# Editing an antibody Fv against a Mycobacteriales DNA-binding protein

The target, a DNA-binding protein from Mycobacteriales: MDIRQDLLAAGPTVPLWPTAGNAVGASRSTTYALAQRGEFPAKVLRLGSSYRVVTADLLALLRIENTAA

The starting Fv, with VH and VL each numbered sequentially: VH: EVQLQQSGAELVRAGSSVKMSCKASGYEFTVYAMNWVKQRPGQGLEWIGYIVPALGIIKYNEKFKGKTTLTVDKSSSTAYMQLRSLTSEDSAVYFCARDEYRGGSYKFGYWGQGTTLTVSS VL: DIQMTQTTSSLSASLGDRVTISCRASQDISSKLNWYQQKPDGTVSLLIYYASNLQSGVPSRFSGSGSGTDYSLTISNLEQEDIATYFCQQTLRLPATFGGGTKLEIK

Predicted structure:
Amino acid sequence: MDIRQDLLAAGPTVPLWPTAGNAVGASRSTTYALAQRGEFPAKVLRLGSSYRVVTADLLALLRIENTAA
Amino acid sequence: EVQLQQSGAELVRAGSSVKMSCKASGYEFTVYAMNWVKQRPGQGLEWIGYIVPALGIIKYNEKFKGKTTLTVDKSSSTAYMQLRSLTSEDSAVYFCARDEYRGGSYKFGYWGQGTTLTVSS
Amino acid sequence: DIQMTQTTSSLSASLGDRVTISCRASQDISSKLNWYQQKPDGTVSLLIYYASNLQSGVPSRFSGSGSGTDYSLTISNLEQEDIATYFCQQTLRLPATFGGGTKLEIK
């Protein structure tokens, strides 16, 4: 499964782990540590007991362009 | 603490190739794209391209496409730029700079010290 | 490509002065403009991003303003360490283009 395809098809947020963490190539422990410190490089939302990452910010950070271009 | 340490000055013959490095430390290397920038003496800055280590995404300024190859070694947290078919026009200082995205815009928040390339005829 | 123009290539001012450096884009860049400082030793650092946001660790005597096609960097209370060349950069579209630079000297 192509990470680029998954992100382009995703809704407005994705799970912090495994989706956002794998997309930036970070380990599970690094991913949660960055989010908990407010240092994850894309916007993180705390929704109940879970972390979500704004998909548009993640796409921009990773320089992923929409395939329609 | 975030540091980009570039390889040393190069003096090379016209027509040859050179590969310079940018070693990153103090952050998770795969998370941020790495940009490369050229500065010729008495001239401004030119963006060469970027590489996204996590996904291997590469974008070149069309002006440098065919001249330049960008690569990374994730295990050593090092970005590389190779320039081929060197001419005197390639004599410049070359910077690496870490890409950042914040608040809807991009910025180069951290820069290497630069690598001076001198191409002799 | 979006062209960035800094019409003033060199500028002299006295310590304590207020200095304004201008940058013009060839089209509206929606405030997606950064300012960089290059010291005489060649070191480059980010000062301002998104037209007016001060980068962390940068002295508050630096400020940015402007919109559309016209942008400015202002340095108040000029200090000796501000001897440098200043570059604007647009980040709206690739290739990310820089202005030609404004060299600041203290007389």

All structures and binding outcomes here are computed predictions, with no experimental measurement behind them.

## Step 1: VH threonine 30 to isoleucine, VH tyrosine 50 to phenylalanine

VH Thr30, in CDR-H1, hydrogen-bonds to the target backbone at Val24 and Gly25, while VH Tyr50, in CDR-H2, rests against target Arg63. Would these edits help or hurt the interaction?

They are predicted to hurt badly, leaving no reliable binding pose. Each removes a hydroxyl, and the threonine's may matter more, since isoleucine's side chain cannot hydrogen-bond. The starting design remains the baseline.

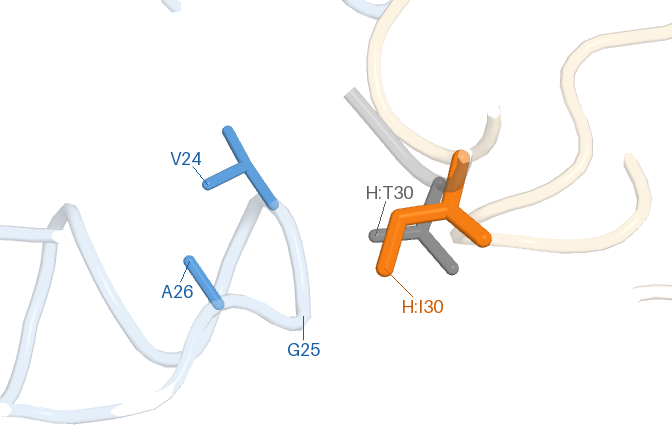
VH threonine 30 to isoleucine near target Val24, Gly25 and Ala26, with the old side chain gray, the new one orange and target residues blue. Throughout, dashed lines are the polar contacts of just the one model drawn; the text goes by what most predictions agree on, which may be fewer bonds.

## Step 2: VH tyrosine 32 to isoleucine, VH aspartate 99 to arginine

VH Tyr32 lies against target Pro41 and Leu61, and VH Asp99, in CDR-H3, forms a salt bridge with target Arg63. What would you expect from these edits?

Expect much weaker binding, with no trustworthy pose. An arginine facing Arg63 probably turns attraction into repulsion, though losing the aromatic ring may also contribute. Both edits are dropped.

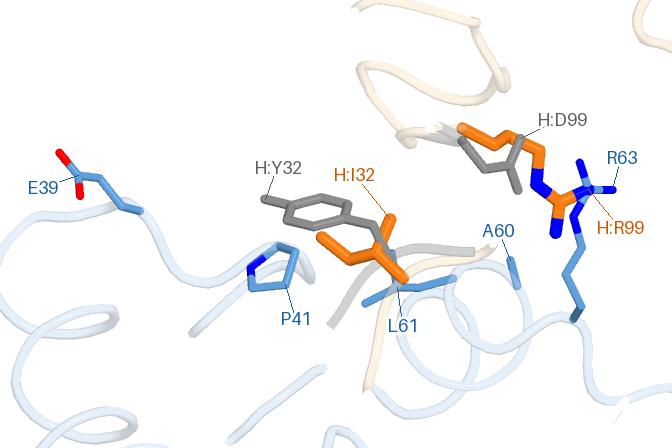
VH aspartate 99 to arginine and tyrosine 32 to isoleucine, overlaid on the earlier pose near target Pro41, Leu61 and Arg63.

## Step 3: VH alanine 33 to proline, VH isoleucine 57 to aspartate

VH Ala33 has no lasting target contact, and VH Ile57, in CDR-H2, leans on the target's helical Arg4. Is the edited Fv a worse binder than the baseline?

No, it is predicted to bind far better. Asp57 forms a salt bridge with Arg4, Pro33 grazes target Leu61 and Arg63, and VH Leu55 trades its contact with target Leu62 for one with Arg4. Charge pairing is a plausible reason, although proline may help by stiffening CDR-H1. Both edits enter the baseline.

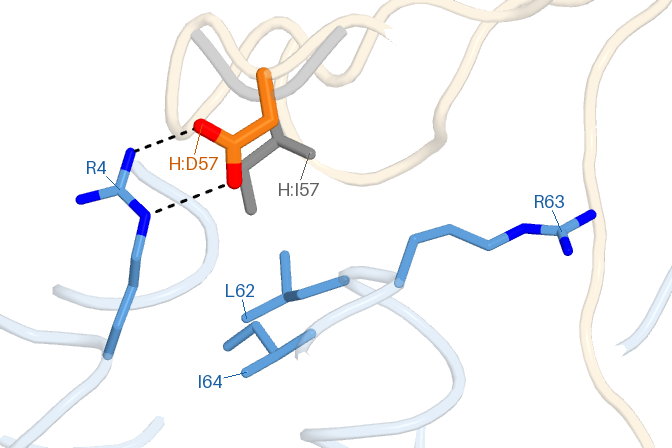
VH isoleucine 57 to aspartate, with target Arg4, Leu62, Arg63 and Ile64.

## Step 4: VH proline 33 to valine, VL leucine 92 to aspartate

VH Pro33 only brushes target Leu61 and Arg63, and VL Leu92, in CDR-L3, skims the target's tail, Thr67 to Ala69. Could you tell me whether these edits improve affinity?

No, predicted affinity is steady. Val33 settles against Arg63 and Asp92 makes no stable contact. VH Val52 loses touch with Arg63, and VH Tyr106 with target Asn66. The gains and losses may offset each other, and the baseline stays.

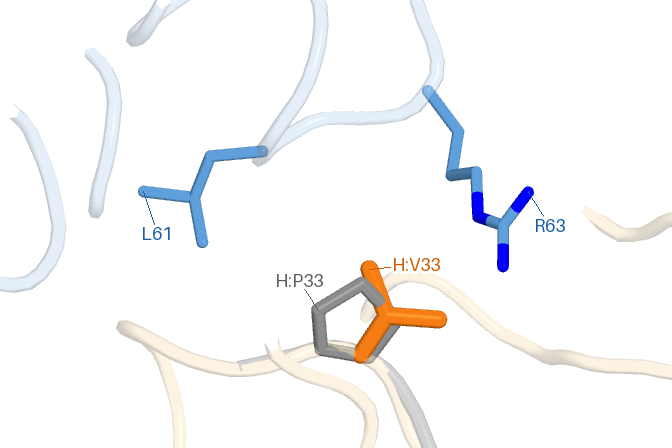
VH proline 33 to valine, beside target Leu61 and Arg63.

## Step 5: VH threonine 30 to tyrosine, VH aspartate 99 to tryptophan

VH Thr30 bonds to the target backbone at Val24 and Gly25, and VH Asp99 pairs with target Arg63. With these edits, is the binder better, worse or equivalent?

Far worse, by prediction, and no convincing pose emerges. Large rings probably cannot reproduce the close polar contacts of these small side chains, though either edit could be responsible. Neither is kept.

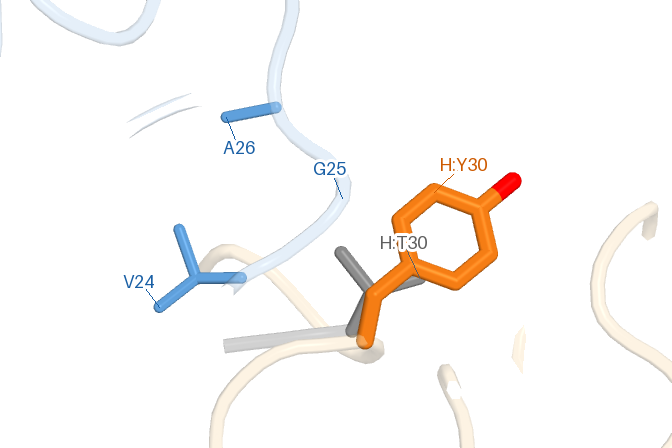
VH threonine 30 to tyrosine, superimposed on the earlier pose near target Val24, Gly25 and Ala26.

## Step 6: VH tyrosine 50 to phenylalanine, VH aspartate 57 to glycine

VH Tyr50 touches target Arg63, and VH Asp57 is salt-bridged to target Arg4. Do these substitutions tend to improve or spoil binding?

They tend to spoil it in the prediction. Phe50 still meets Arg63 and VH Leu55 regains target Leu62, but Gly57 holds on to nothing. The missing salt bridge is the likelier cause, and the baseline is unchanged.

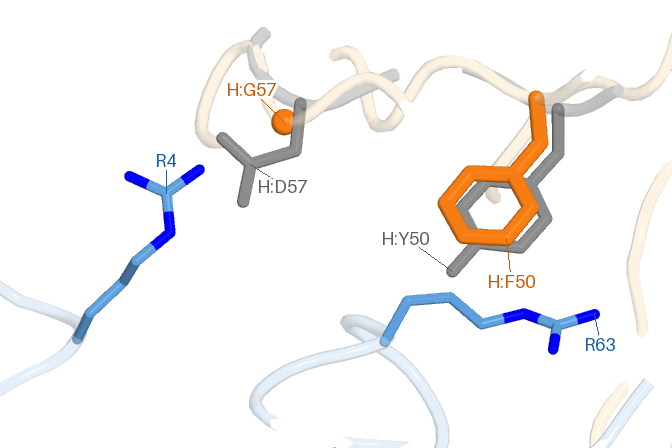
VH tyrosine 50 to phenylalanine and aspartate 57 to glycine, with target Arg4 and Arg63.

## Step 7: VL arginine 93 to asparagine, VL leucine 94 to phenylalanine

In CDR-L3, VL Arg93 lightly touches the target's tail. VL Leu94 lies along Thr67 to Ala69 of that tail, with a backbone-to-backbone hydrogen bond to Thr67. Would these edits help or hurt?

They hurt the predicted binding greatly. Asn93 finds no regular partner, Phe94 leaves the tail for target Arg63, and VH Leu55 loses target Arg4. A bulky, uncharged ring beside Arg63 may be poor compensation for the lost contacts. Both edits are discarded.

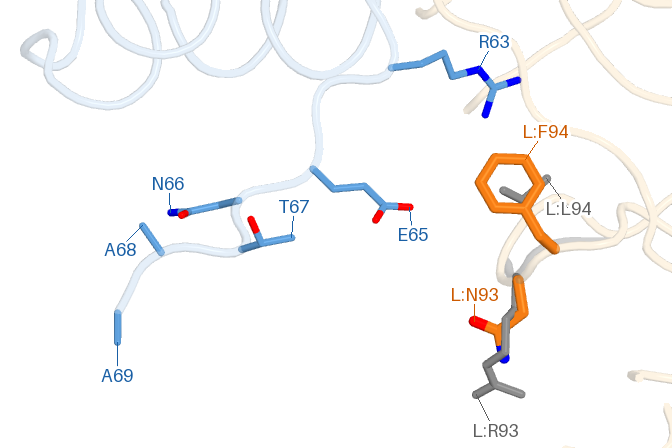
VL leucine 94 to phenylalanine and arginine 93 to asparagine, with target Arg63 and Glu65 to Ala69.

## Step 8: VH alanine 54 to serine, VL leucine 94 to aspartate

VH Ala54, in CDR-H2, sits against target Val24, while VL Leu94 holds the target's tail. What would you expect after these edits?

Expect stronger binding, probably. Ser54 keeps the Val24 contact and hydrogen-bonds to the backbone of target Ala23. Asp94 gives up the tail for a salt bridge with target Arg63. VH Lys59 also pairs with target Glu65 and VH Pro33 moves against target Leu61, while VH Tyr106 releases target Asn66 and Ala68.

The new polar bonds appear to outweigh the tail contacts, but the credit cannot be divided. Both edits join the baseline.

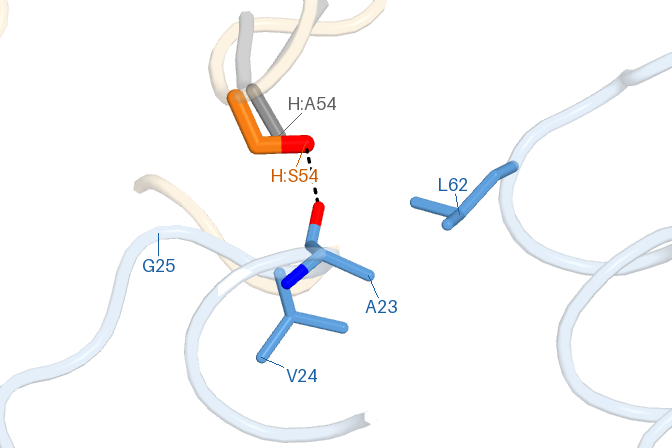
VH alanine 54 to serine, near target Ala23, Val24, Gly25 and Leu62.

## Step 9: VH valine 52 to isoleucine, VH tyrosine 106 to tryptophan

VH Val52 nestles against target Leu62 and Arg63. VH Tyr106, in CDR-H3, touches target Ala60 and Arg63 and hydrogen-bonds to the Ala60 backbone. Do these edits make a worse binder than the baseline?

Yes, it is predicted to bind much worse, with no dependable pose. Both add bulk around Arg63, where room may be scarce, and tryptophan lacks tyrosine's hydroxyl. The baseline stands.

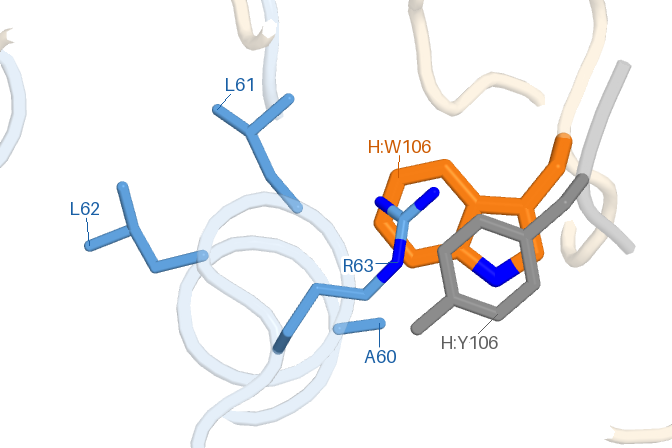
VH tyrosine 106 to tryptophan, beside target Ala60 to Arg63.

## Step 10: VH aspartate 57 to isoleucine, VH lysine 107 to histidine

VH Asp57 pairs with target Arg4, whereas VH Lys107, in CDR-H3, has no consistent target contact. Can you say whether these edits improve affinity?

No, predicted affinity drops sharply. Ile57 only grazes target Leu62 to Ile64, and His107 stays clear of the target. VH Leu55 gains target Ile3 but loses a backbone hydrogen bond to Arg4. Together with steps 3 and 6, this suggests that Arg4 favors an acidic partner. Neither edit is retained.

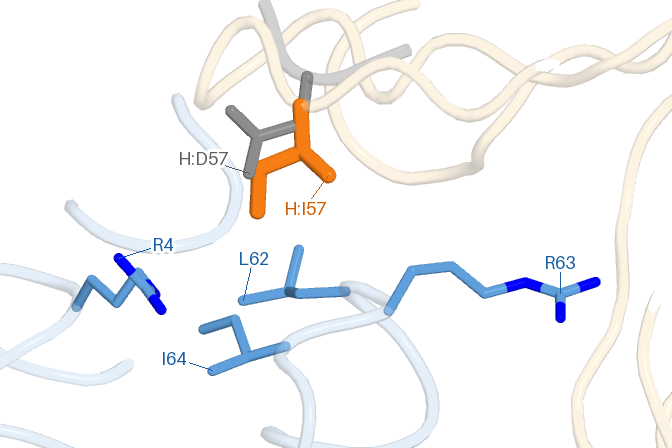
VH aspartate 57 to isoleucine, with target Arg4, Leu62, Arg63 and Ile64.

## Step 11: VH valine 31 to isoleucine, VH serine 54 to glycine

VH Val31, in CDR-H1, contacts target Val24 and Pro41. VH Ser54 touches Val24 and bonds to the backbone of target Ala23. Is the edited binder better, worse or equivalent?

The prediction is a much worse binder. Ile31 keeps valine's partners, but Gly54 loses both of serine's. Nearby contacts shuffle, and VH Leu55 loses its backbone bond to target Arg4. Glycine probably removes an anchor and loosens CDR-H2. The pair is set aside.

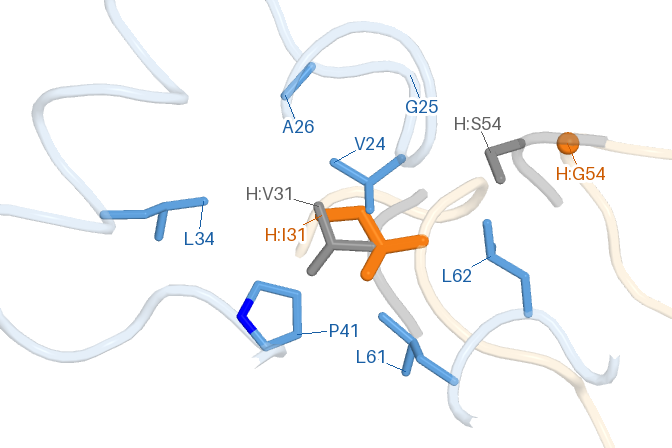
VH valine 31 to isoleucine and serine 54 to glycine, with target residues including Val24, Leu34 and Pro41.

## Step 12: VH valine 31 to isoleucine, VH proline 53 to isoleucine

VH Val31 rests on target Val24 and Pro41, and VH Pro53, in CDR-H2, makes no sustained target contact. Do these substitutions tend to improve or spoil binding?

They tend to improve predicted binding. Ile31 now also reaches target Leu34, while VH Thr30 stops pressing against target Gly25. Ile53 stays off the target, so any effect is presumably indirect, perhaps through loop shape. Both edits go into the baseline, and their success points to glycine as the problem in step 11.

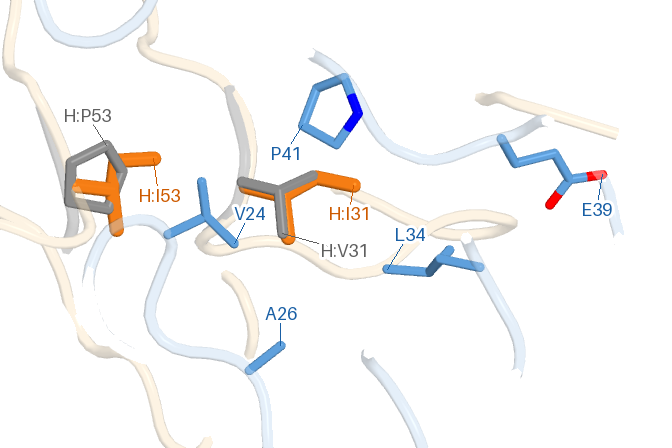
VH valine 31 to isoleucine and proline 53 to isoleucine, with target Val24, Leu34 and Pro41.

## Step 13: VH leucine 55 to proline, VH aspartate 57 to glutamate

VH Leu55 touches target Arg4, Leu62 and Ile64 and makes a backbone hydrogen bond to Arg4, the salt-bridge partner of VH Asp57. Would these edits help or hurt?

They are predicted to hurt. Pro55 contacts target Ile3 and Leu62, and Glu57 scarcely meets Arg4. VH Thr30 and Ser54 gain contacts with target Gly25, but both bonds to Arg4 are gone. Charge alone seems insufficient: glutamate may be too long, or proline may reshape the loop. The baseline holds.

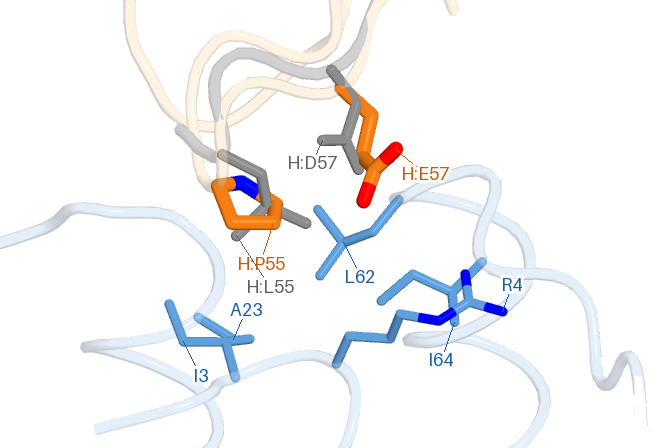
VH leucine 55 to proline and aspartate 57 to glutamate, with target Ile3, Arg4, Leu62 and Ile64.

## Step 14: VH glutamate 28 to valine, VH isoleucine 31 to valine

VH Glu28, in CDR-H1, touches the target's Thr30, and VH Ile31 spans target Val24, Leu34 and Pro41. What would you expect from these edits?

Expect roughly unchanged binding. Val31 no longer reaches Leu34, but Val28 does, while still touching target Thr30. VH Thr30 regains its packing against target Gly25. One hydrophobic contact may simply replace another, and neither edit is adopted.

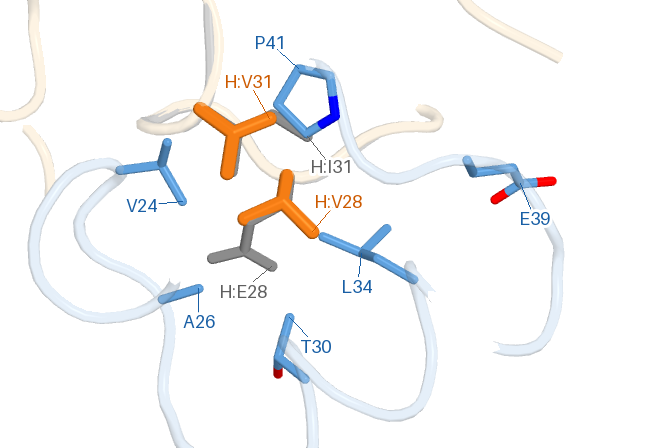
VH isoleucine 31 to valine and glutamate 28 to valine, with target Val24, Thr30, Leu34 and Pro41.

## Step 15: VH isoleucine 31 to valine, VH glycine 104 to asparagine

VH Ile31 contacts target Val24, Leu34 and Pro41, while VH Gly104, in CDR-H3, has no persistent contact. Is the edited Fv a worse binder than the baseline?

No, it is predicted to bind about the same, so the baseline stays. Val31 loses Leu34 and Asn104 adds no contact. Reaching Leu34 therefore seems to matter little, which hints that Ile53 contributed in step 12, though its contacts do not explain how.

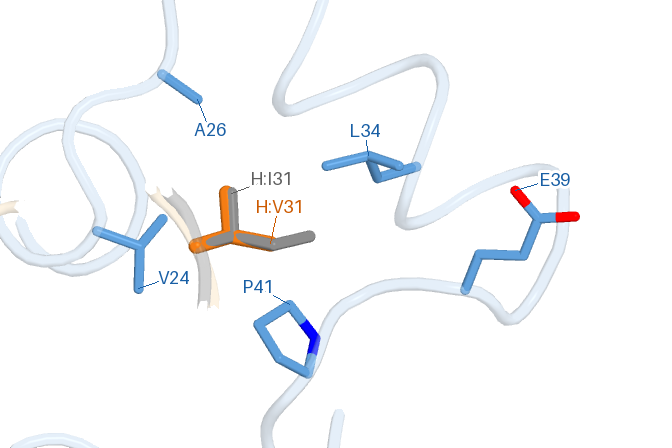
VH isoleucine 31 to valine, near target Val24, Leu34 and Pro41.

## The final design

The best design comes from step 12. It carries VH Ile31, Pro33, Ile53, Ser54 and Asp57, plus VL Asp94. It has a confidently modelled interface and is predicted to bind far better than the starting Fv.

Its sequence: VH: EVQLQQSGAELVRAGSSVKMSCKASGYEFTIYPMNWVKQRPGQGLEWIGYIVISLGDIKYNEKFKGKTTLTVDKSSSTAYMQLRSLTSEDSAVYFCARDEYRGGSYKFGYWGQGTTLTVSS VL: DIQMTQTTSSLSASLGDRVTISCRASQDISSKLNWYQQKPDGTVSLLIYYASNLQSGVPSRFSGSGSGTDYSLTISNLEQEDIATYFCQQTLRDPATFGGGTKLEIK

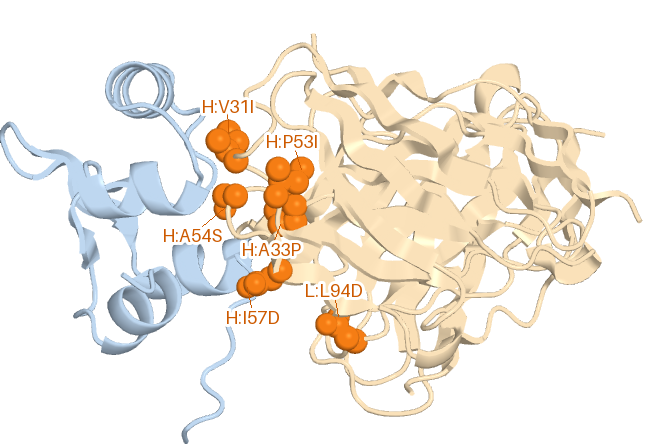
The whole final complex, with the target pale blue, the binder pale orange and side chains that differ from the start as orange spheres.

## What this target wants from a binder

The predictions favor aspartates facing the target's arginines: VH Asp57 for Arg4, and VH Asp99 and VL Asp94 for Arg63. They also favor small hydroxyl side chains, VH Thr30 and Ser54, against the target backbone from Ala23 to Gly25.

Around these bonds, the favored designs use hydrophobic and aromatic packing. Valine or isoleucine at VH 31, together with VH Tyr32, covers the target's Val24 and Pro41 patch. VH Tyr50, Val52, Leu55, Tyr101 and Tyr106 surround target Ala60 to Ile64. VH Ile53 is worth keeping despite making no contact, while VH 28, 33 and 104 and VL 92 appear more tolerant.

Because edits came in pairs, individual causes remain inferences. Still, the predictions argue against replacing VH Asp57, Asp99 or Thr30, putting glycine at VH 54 or proline at VH 55, and adding bulk or positive charge beside target Arg63.